Biochemist: Which surface of large ribosomal subunit protein uL18 does this nanobody cover? Here are the sequences, each numbered sequentially.

Target: MISKPDKNKTRQKRHTRVRGKISGTADCPRLNVFRSNKNIYAQLIDDVAGVTLASASTLDKEVKVEGTKVEQAQQVGALVAQRAVKAGHKVVVFDRGGYLYHGRIAALATAARENGLEF

Starting nanobody: QVQLVETGGGLVQAGGSLRLSCAASGRVSSFELMAWFRQAPGTEREFVALITYEGMTMYADSVKGRFVISRDNDKNMAYLQMNSLKSEDTAIYYCGAEPDDDDDDEELGPLGLYWGQGTQVTVSS

Predicted structure:
Amino acid sequence: MISKPDKNKTRQKRHTRVRGKISGTADCPRLNVFRSNKNIYAQLIDDVAGVTLASASTLDKEVKVEGTKVEQAQQVGALVAQRAVKAGHKVVVFDRGGYLYHGRIAALATAARENGLEF
Amino acid sequence: QVQLVETGGGLVQAGGSLRLSCAASGRVSSFELMAWFRQAPGTEREFVALITYEGMTMYADSVKGRFVISRDNDKNMAYLQMNSLKSEDTAIYYCGAEPDDDDDDEELGPLGLYWGQGTQVTVSS
């Protein structure tokens, strides 16, 4: 039996992320992004009401998991934007969730702008 | 190996409630997220709800406001409270879980998830 360091305990500690000072309202909701090893998620949040106004992820059947992770992120960005616009939202504040603005995060954001969100 | 076992399915009248449970066991002691999917006859498996280890939740539009997902991280359990059930909620409900590790020595199913065998939910009118 190979005894490796207990990564599960280390992973539990790393699940905490600091959401800077970005806060969403009904009139300007927060477009939040979360990225796991396998998937990417986007939510449009009214932090005052504590509700999610729209969401999308690579778990949605509308998202084709063929292609690169960047291409999947583009689909998630497009889908969350389409759902947000349908729900009556346009101007949002982008919260990249502590991630750098490149790769999958940038692809998601660009697609969201192309599909009607302003930020 | 990782096993996901769904329980709590059954027959319920429209407007009723049902609570599904998913117990995860095996080598992985924690999961990045746990999720519910469903598949009705003649359709593709579709996303229902997810909950991350930190408690962030997301729902499909078709169930938002009626279903509530929760989890118990210490027991590796996920739950789906289904309220105000409709006939279109009739489906096999599957639990999925994304491992919280960067070891790639386990076979994962579609979407990078481990999958359960499913539990039938039937909503009669």
């Amino acid at each position: 039996m190979i005894s490796k360091p207990d990564k599960n305990k280390t992973r539990q500690k790393r699940h905490t992320r600091v959401r800077g000072k970005i806060s969403g309202t009904a009139d300007c909701p927060r477009l939040n992004v979360f990225r796991s090893n396998k998937n990417i998620y986007a939510q449009l949040i009214d932090d005052v009401a504590g509700v999610t106004l729209a969401s999308a992820s690579t778990l949605d059947k509308e998202v084709k998991v063929e292609g690169t992770k960047v291409e999947q992120a583009q689909q998630v960005g497009a889908l969350v934007a389409q759902r947000a616009v349908k729900a009556g939202h346009k101007v949002v504040v982008f919260d990249r969730g502590g991630y750098l603005y490149h790769g999958r995060i940038a692809a998601l954001a660009t697609a969201a702008r192309e599909n009607g969100l302003e930020f | 190996q990782v096993q996901l076992v769904e329980t709590g399915g059954g027959l319920v009248q429209a407007g009723g409630s049902l609570r599904l449970s998913c117990a995860a066991s095996g080598r992985v002691s924690s999961f990045e997220l746990m999720a519910w999917f469903r598949q009705a006859p003649g359709t593709e498996r579709e996303f229902v709800a997810l909950i991350t280890y930190e408690g962030m939740t997301m729902y499909a539009d078709s169930v938002k406001g009626r279903f509530v997902i929760s989890r118990d991280n210490d027991k590796n359990m996920a739950y789906l409270q289904m309220n105000s059930l409709k006939s279109e909620d009739t489906a096999i409900y599957y639990c999925g879980a994304e491992p919280d590790d960067d070891d790639d020595d386990e076979e994962l199913g579609p979407l990078g998830l481990y999958w359960g065998q499913g539990t039938q939910v039937t909503v009669s009118s």

Structural biologist: It covers a sheet bearing Phe34, Tyr41 and Gln43, loops carrying Ser36 to Asn39 and Leu59, and a basic helix with Lys7, Arg11 and Arg14. All structures and binding effects here are computed, not measured. Each round is compared with the template, the best design so far.

Biochemist: What does L108V/L111H in CDR3 do?

Structural biologist: It is predicted to be harmless, with no real gain, so the template stays. His111 keeps the backbone hydrogen bond to target Asn39 and contact with Leu59, trading contact with Val65 for a hydrogen bond to the Thr58 backbone. Either side chain at binder position 108 only grazes target Lys38.

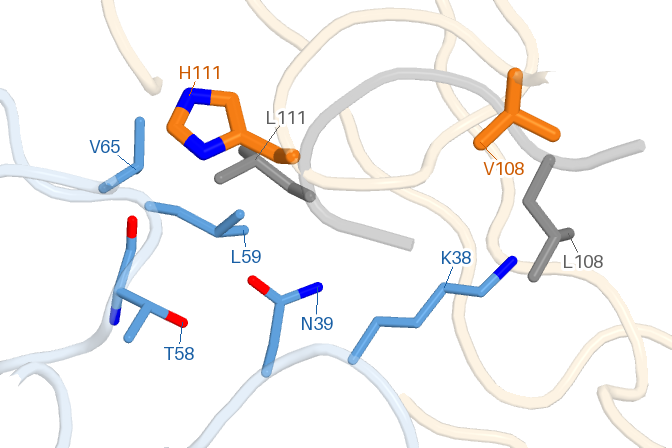
L108V/L111H beside target Lys38, Asn39, Thr58, Leu59 and Val65, with old side chains gray, new ones orange and target residues blue. Each close-up shows one of several predicted models, with close polar atoms joined by dashes; the discussion ignores those that don't recur across predictions.

Biochemist: And L33I/L111H?

Structural biologist: This pair is predicted to strengthen binding and becomes the template. In CDR1, Leu33 touched target Tyr41, whereas Ile33 also reaches Phe34. His111 makes the same trade as before, and binder Asp102 now meets target Asn37. Branched isoleucine may fit the aromatic patch better, though neither mutation is tried alone.

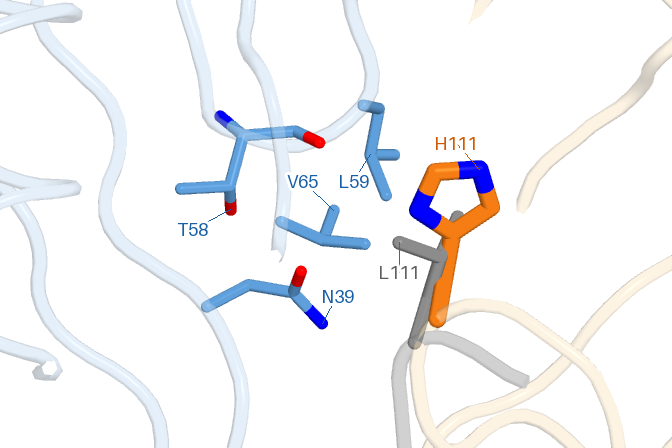
L111H with target Asn39, Thr58, Leu59 and Val65.

Biochemist: What about M58R/D102E?

Structural biologist: The modelled interface deteriorates sharply, leaving no reliable pose. Met58 in CDR2 lay against target Tyr41 and Ser55, and Asp102 against Asn37. Burying arginine's charge on the sheet could be costly, but this pair cannot assign blame.

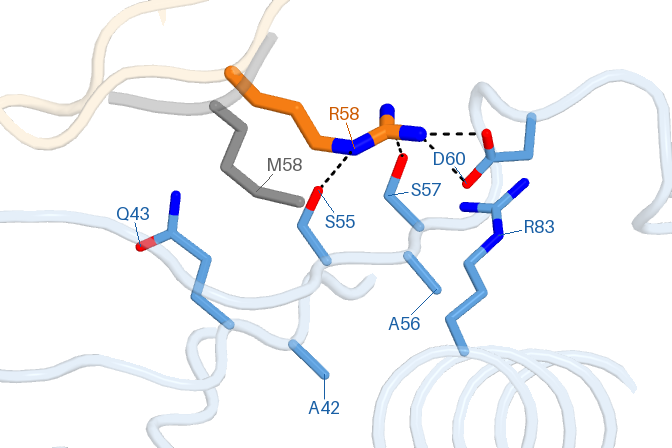
M58R among target Gln43, Ser55, Ala56 and Ser57.

Biochemist: How does H111R/G112Y fare?

Structural biologist: It is expected to be a far weaker binder, and its placement is uncertain. His111 engaged target Asn39, Thr58 and Leu59, while Gly112 skimmed Lys38. Two larger side chains may crowd these loops.

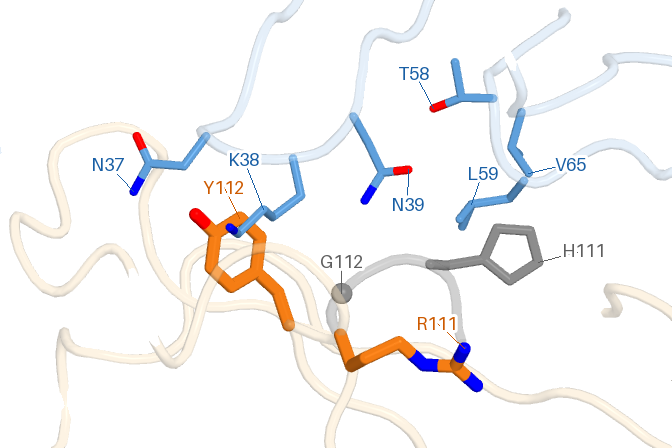
H111R/G112Y laid onto the template's pose near target Lys38, Asn39, Thr58 and Leu59.

Biochemist: And I33L/M58Y?

Structural biologist: These mutations are predicted to be very harmful, with no dependable docking. Ile33 touched target Phe34 and Tyr41, and Met58 touched Tyr41 and Ser55. Since the starting design accommodated Leu33, I suspect the rigid ring replacing flexible methionine.

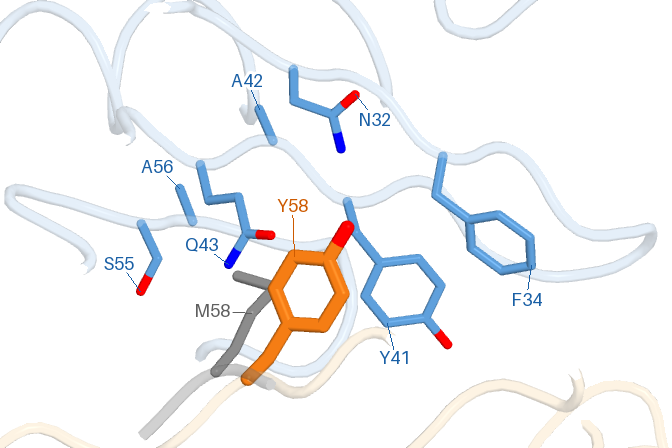
M58Y near target Phe34, Tyr41, Gln43 and Ser55.

Biochemist: What happens with T57I in CDR2?

Structural biologist: Predicted affinity is essentially unchanged, and the template keeps threonine. Both residues hydrogen-bond to target Gln43 through their backbone, which probably explains the tolerance. Elsewhere, binder Glu32 gains contact with target Phe34, while binder Asp102 loses Asn37.

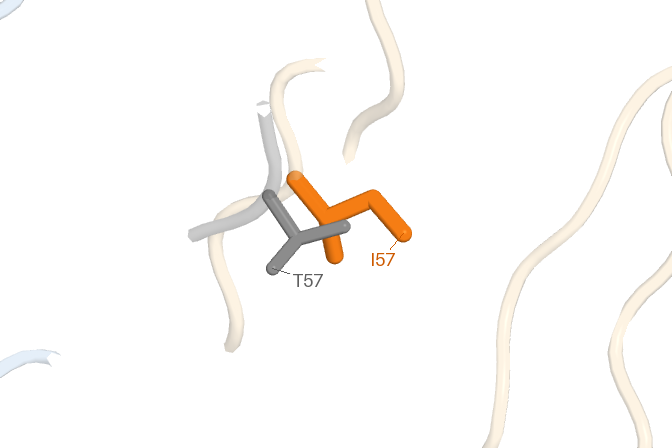
T57I, with no target residue close enough to draw.

Biochemist: What about G112E?

Structural biologist: It is expected to reduce affinity greatly, and no convincing pose emerges. Gly112 only brushed target Lys38. Glutamate might seem a natural partner for lysine, but CDR3 may need glycine's small size or backbone freedom, which would also fit the tyrosine result.

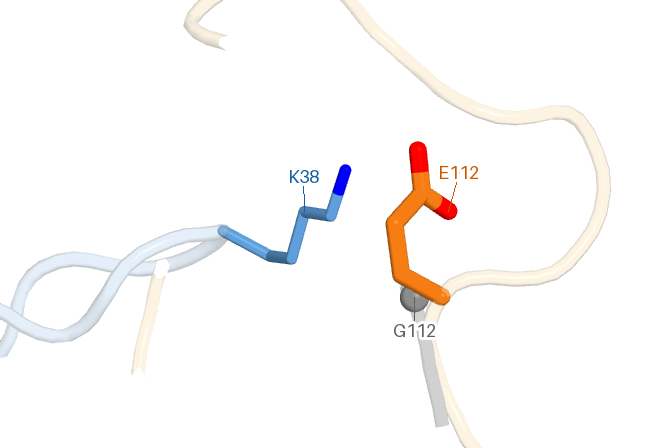
G112E laid onto the template's pose beside target Lys38.

Biochemist: And D101T, also in CDR3?

Structural biologist: This mutation is predicted to be helpful and joins the template. Asp101 formed a salt bridge with target Lys7 and a backbone hydrogen bond to Asn37; Thr101 keeps only the latter. The contacts don't explain the gain, though removing a charge might ease repulsion within this very acidic loop.

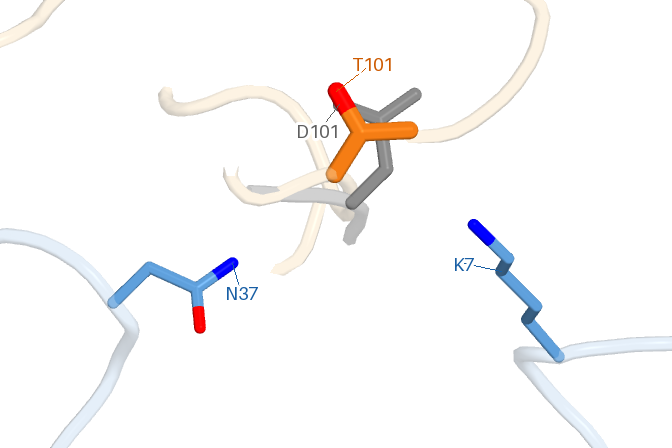
D101T with target Lys7 and Asn37.

Biochemist: What does T52A/D102E do?

Structural biologist: The modelled interface improves, and both mutations are carried forward. In CDR2, Ala52 touches target Phe34 as threonine did, and Glu102 meets Asn37 as aspartate did. Binder Met56 gains contact with target Tyr41, perhaps because alanine leaves room. The credit is shared, but Glu102 being acceptable here points to arginine as the problem in M58R/D102E.

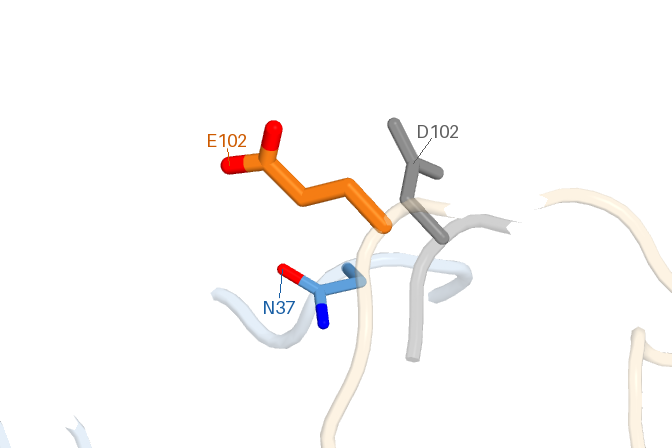
D102E beside target Asn37.

Biochemist: How about P110D in CDR3?

Structural biologist: It is predicted to weaken binding greatly. Pro110 had no persistent target contact; Asp110 touches Lys38, but the pose shifts. Binder Glu54 gains a salt bridge to target Arg11, while hydrogen bonds from binder Glu32 to target Asn37 and from binder Lys64 to the target's Thr52 backbone disappear. Proline's rigidity may hold the loop in shape.

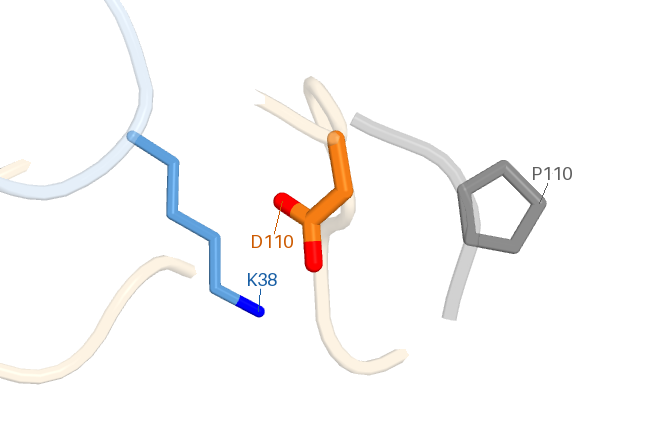
P110D near target Lys38, with the old binder laid onto the new pose.

Biochemist: And its neighbour, G109N?

Structural biologist: Expect a much weaker binder here too. Neither residue steadily touches the target, yet the nanobody moves, bringing its Glu54 against target Gln12 and its Asp100 near the like charge of target Asp6. Glycine probably permits a turn that asparagine disturbs.

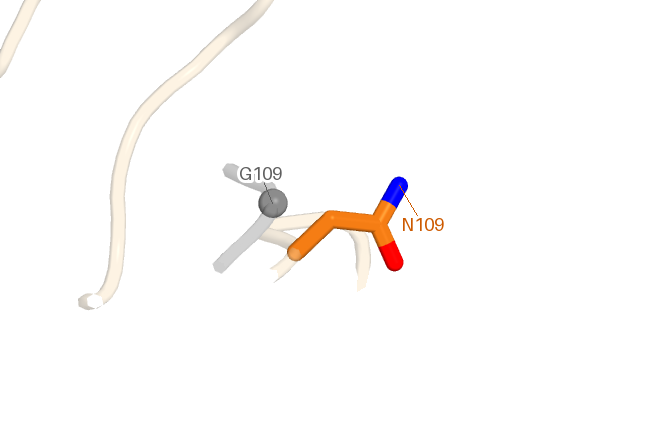
G109N, with no target residue within drawing range.

Biochemist: What about Y59I in CDR2?

Structural biologist: That is predicted to be harmless but brings no benefit, so it isn't kept. Tyrosine and isoleucine both merely graze target Ser55, suggesting the ring contributes little.

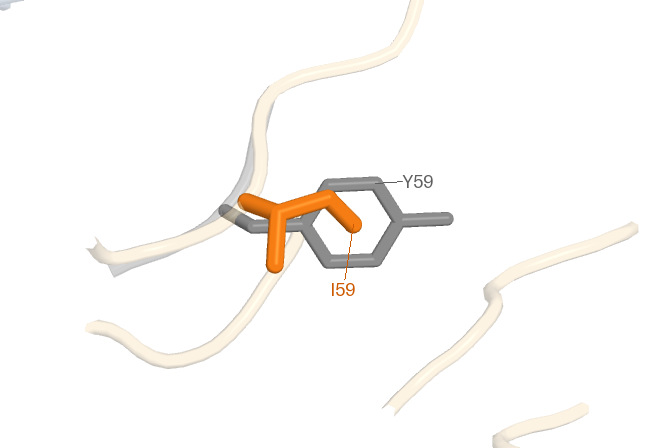
Y59I, with no target residue near enough to show.

Biochemist: And E98Y in CDR3?

Structural biologist: The modelled interface deteriorates severely, with no trustworthy pose. Glu98 hydrogen-bonded to target Ser36 and Asn39 and to the backbones of Asn37 and Lys38, while resting against Lys38. A compact carboxylate can accept hydrogen bonds from several directions, which bulky tyrosine is unlikely to reproduce.

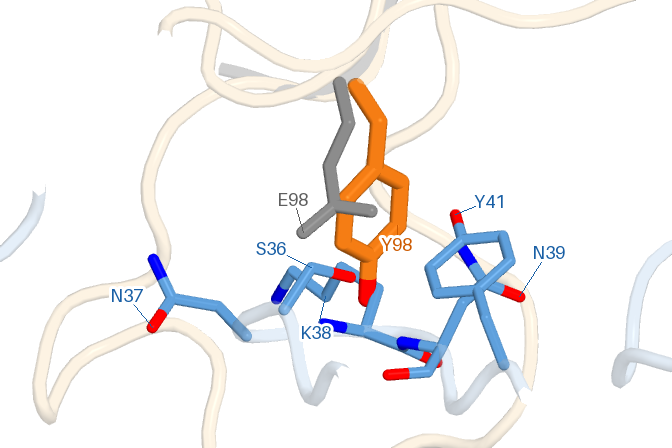
E98Y laid onto the template's pose near target Ser36 to Asn39 and Tyr41.

Biochemist: How does L108Q do?

Structural biologist: It is expected to reduce affinity. Glutamine, like leucine, scarcely reaches target Lys38, but the salt bridge from framework Glu46 to target Lys61 is lost. Given the earlier tolerance of valine, a hydrophobic residue may help support CDR3.

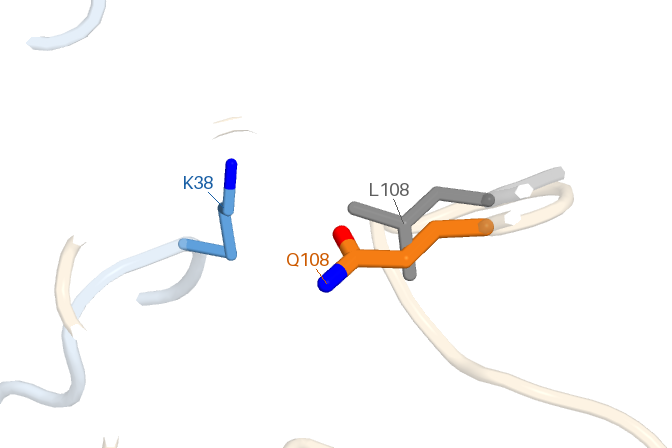
L108Q beside target Lys38.

Biochemist: What about G109N/P110D together?

Structural biologist: The combination is predicted to be strongly harmful and yields no credible pose. Neither original residue had a lasting target contact, so loop shape is again the likely issue.

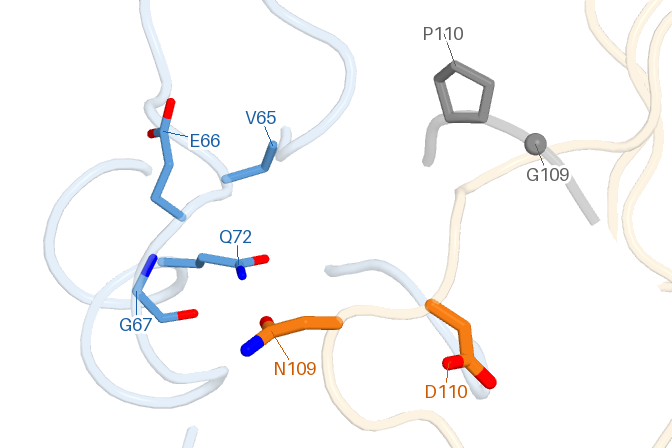
G109N/P110D laid onto the template's pose near target Val65, Glu66, Gly67 and Gln72.

Biochemist: And A52T/H111L?

Structural biologist: Restoring these starting residues is predicted to weaken binding. Binder Thr52 still touches target Phe34, but binder Met56 loses Tyr41. Leu111 regains target Val65 and gives up the hydrogen bond to the Thr58 backbone. Either reversal could be responsible.

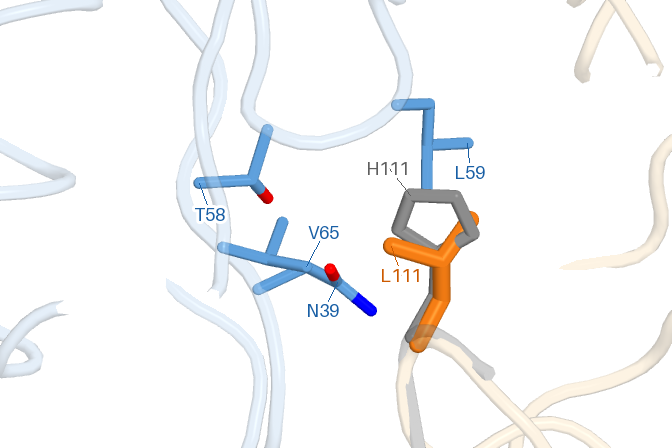
H111L with target Asn39, Thr58, Leu59 and Val65.

Biochemist: What does E32H/L50Y do?

Structural biologist: It is expected to be a much weaker binder. In CDR1, His32 stays against target Ser36 but lacks glutamate's hydrogen bond to Asn37. In CDR2, Tyr50 adds target Leu59 to leucine's contact with Tyr41, while binder Met56 loses Tyr41. The missing bond, crowding by the ring, or both may matter.

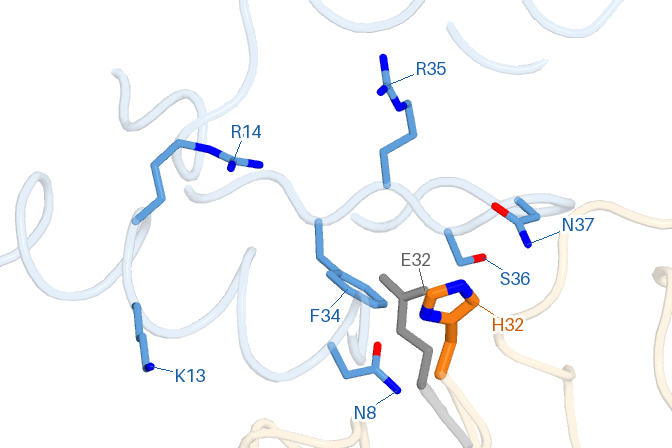
E32H near target Arg14, Phe34, Ser36 and Asn37.

Biochemist: And F31Y/L108V?

Structural biologist: The pair is predicted to be neutral, leaving the template in place. Neither aromatic residue at CDR1 position 31 holds a target contact, and Val108 loses leucine's faint touch on target Lys38. Binder Glu32 gains a salt bridge to target Arg14, without evident benefit.

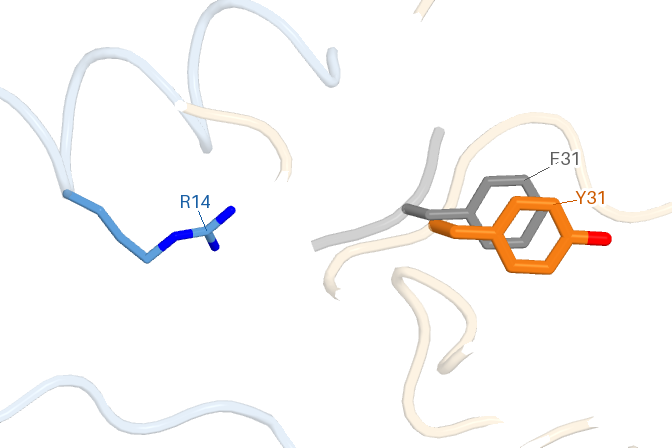
F31Y near target Arg14.

Biochemist: Which design comes out best overall?

Structural biologist: The one carrying L33I/T52A/D101T/D102E/L111H. It is expected to be a far stronger binder than the start, and its interface is modelled with confidence.

Final nanobody: QVQLVETGGGLVQAGGSLRLSCAASGRVSSFEIMAWFRQAPGTEREFVALIAYEGMTMYADSVKGRFVISRDNDKNMAYLQMNSLKSEDTAIYYCGAEPDTEDDDEELGPHGLYWGQGTQVTVSS

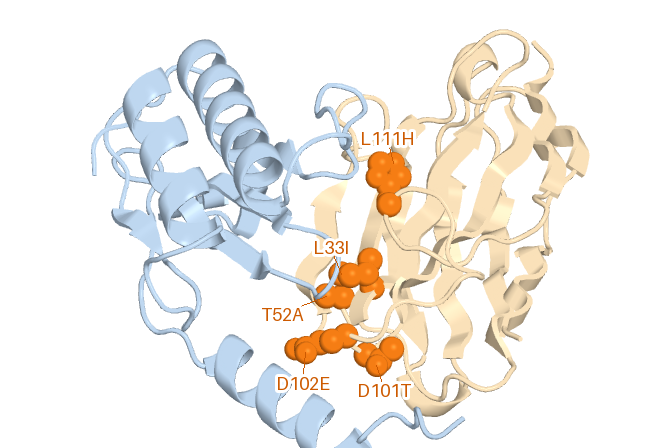
The final complex, with the target pale blue, the binder pale orange and side chains differing from the start as orange spheres.

Biochemist: So what does this target want from a binder?

Structural biologist: The predictions favor modest-sized hydrophobic side chains over the target's Phe34 and Tyr41, supplied by binder Ile33, Leu50, Ala52, Met56 and Met58. The target's Ser36 to Asn39 loop suits hydrogen-bonding partners, notably binder Glu98, along with Glu32 and the backbones of Thr101 and His111. Framework Phe37 and Phe47 join His111 around target Leu59, while binder Glu46 and Asp104 pair with target Lys61 and Lys38.

The predictions also favor keeping the binder's Gly109, Pro110 and Gly112, and a hydrophobic residue at 108, probably for loop shape. They argue against tyrosine at 98 and, less certainly, against bulky replacements at 50 or 58. Acidic residues shouldn't be added simply because the target is basic: those at 110 and 112 are predicted to be harmful, while replacing the one at 101 with threonine is predicted to help.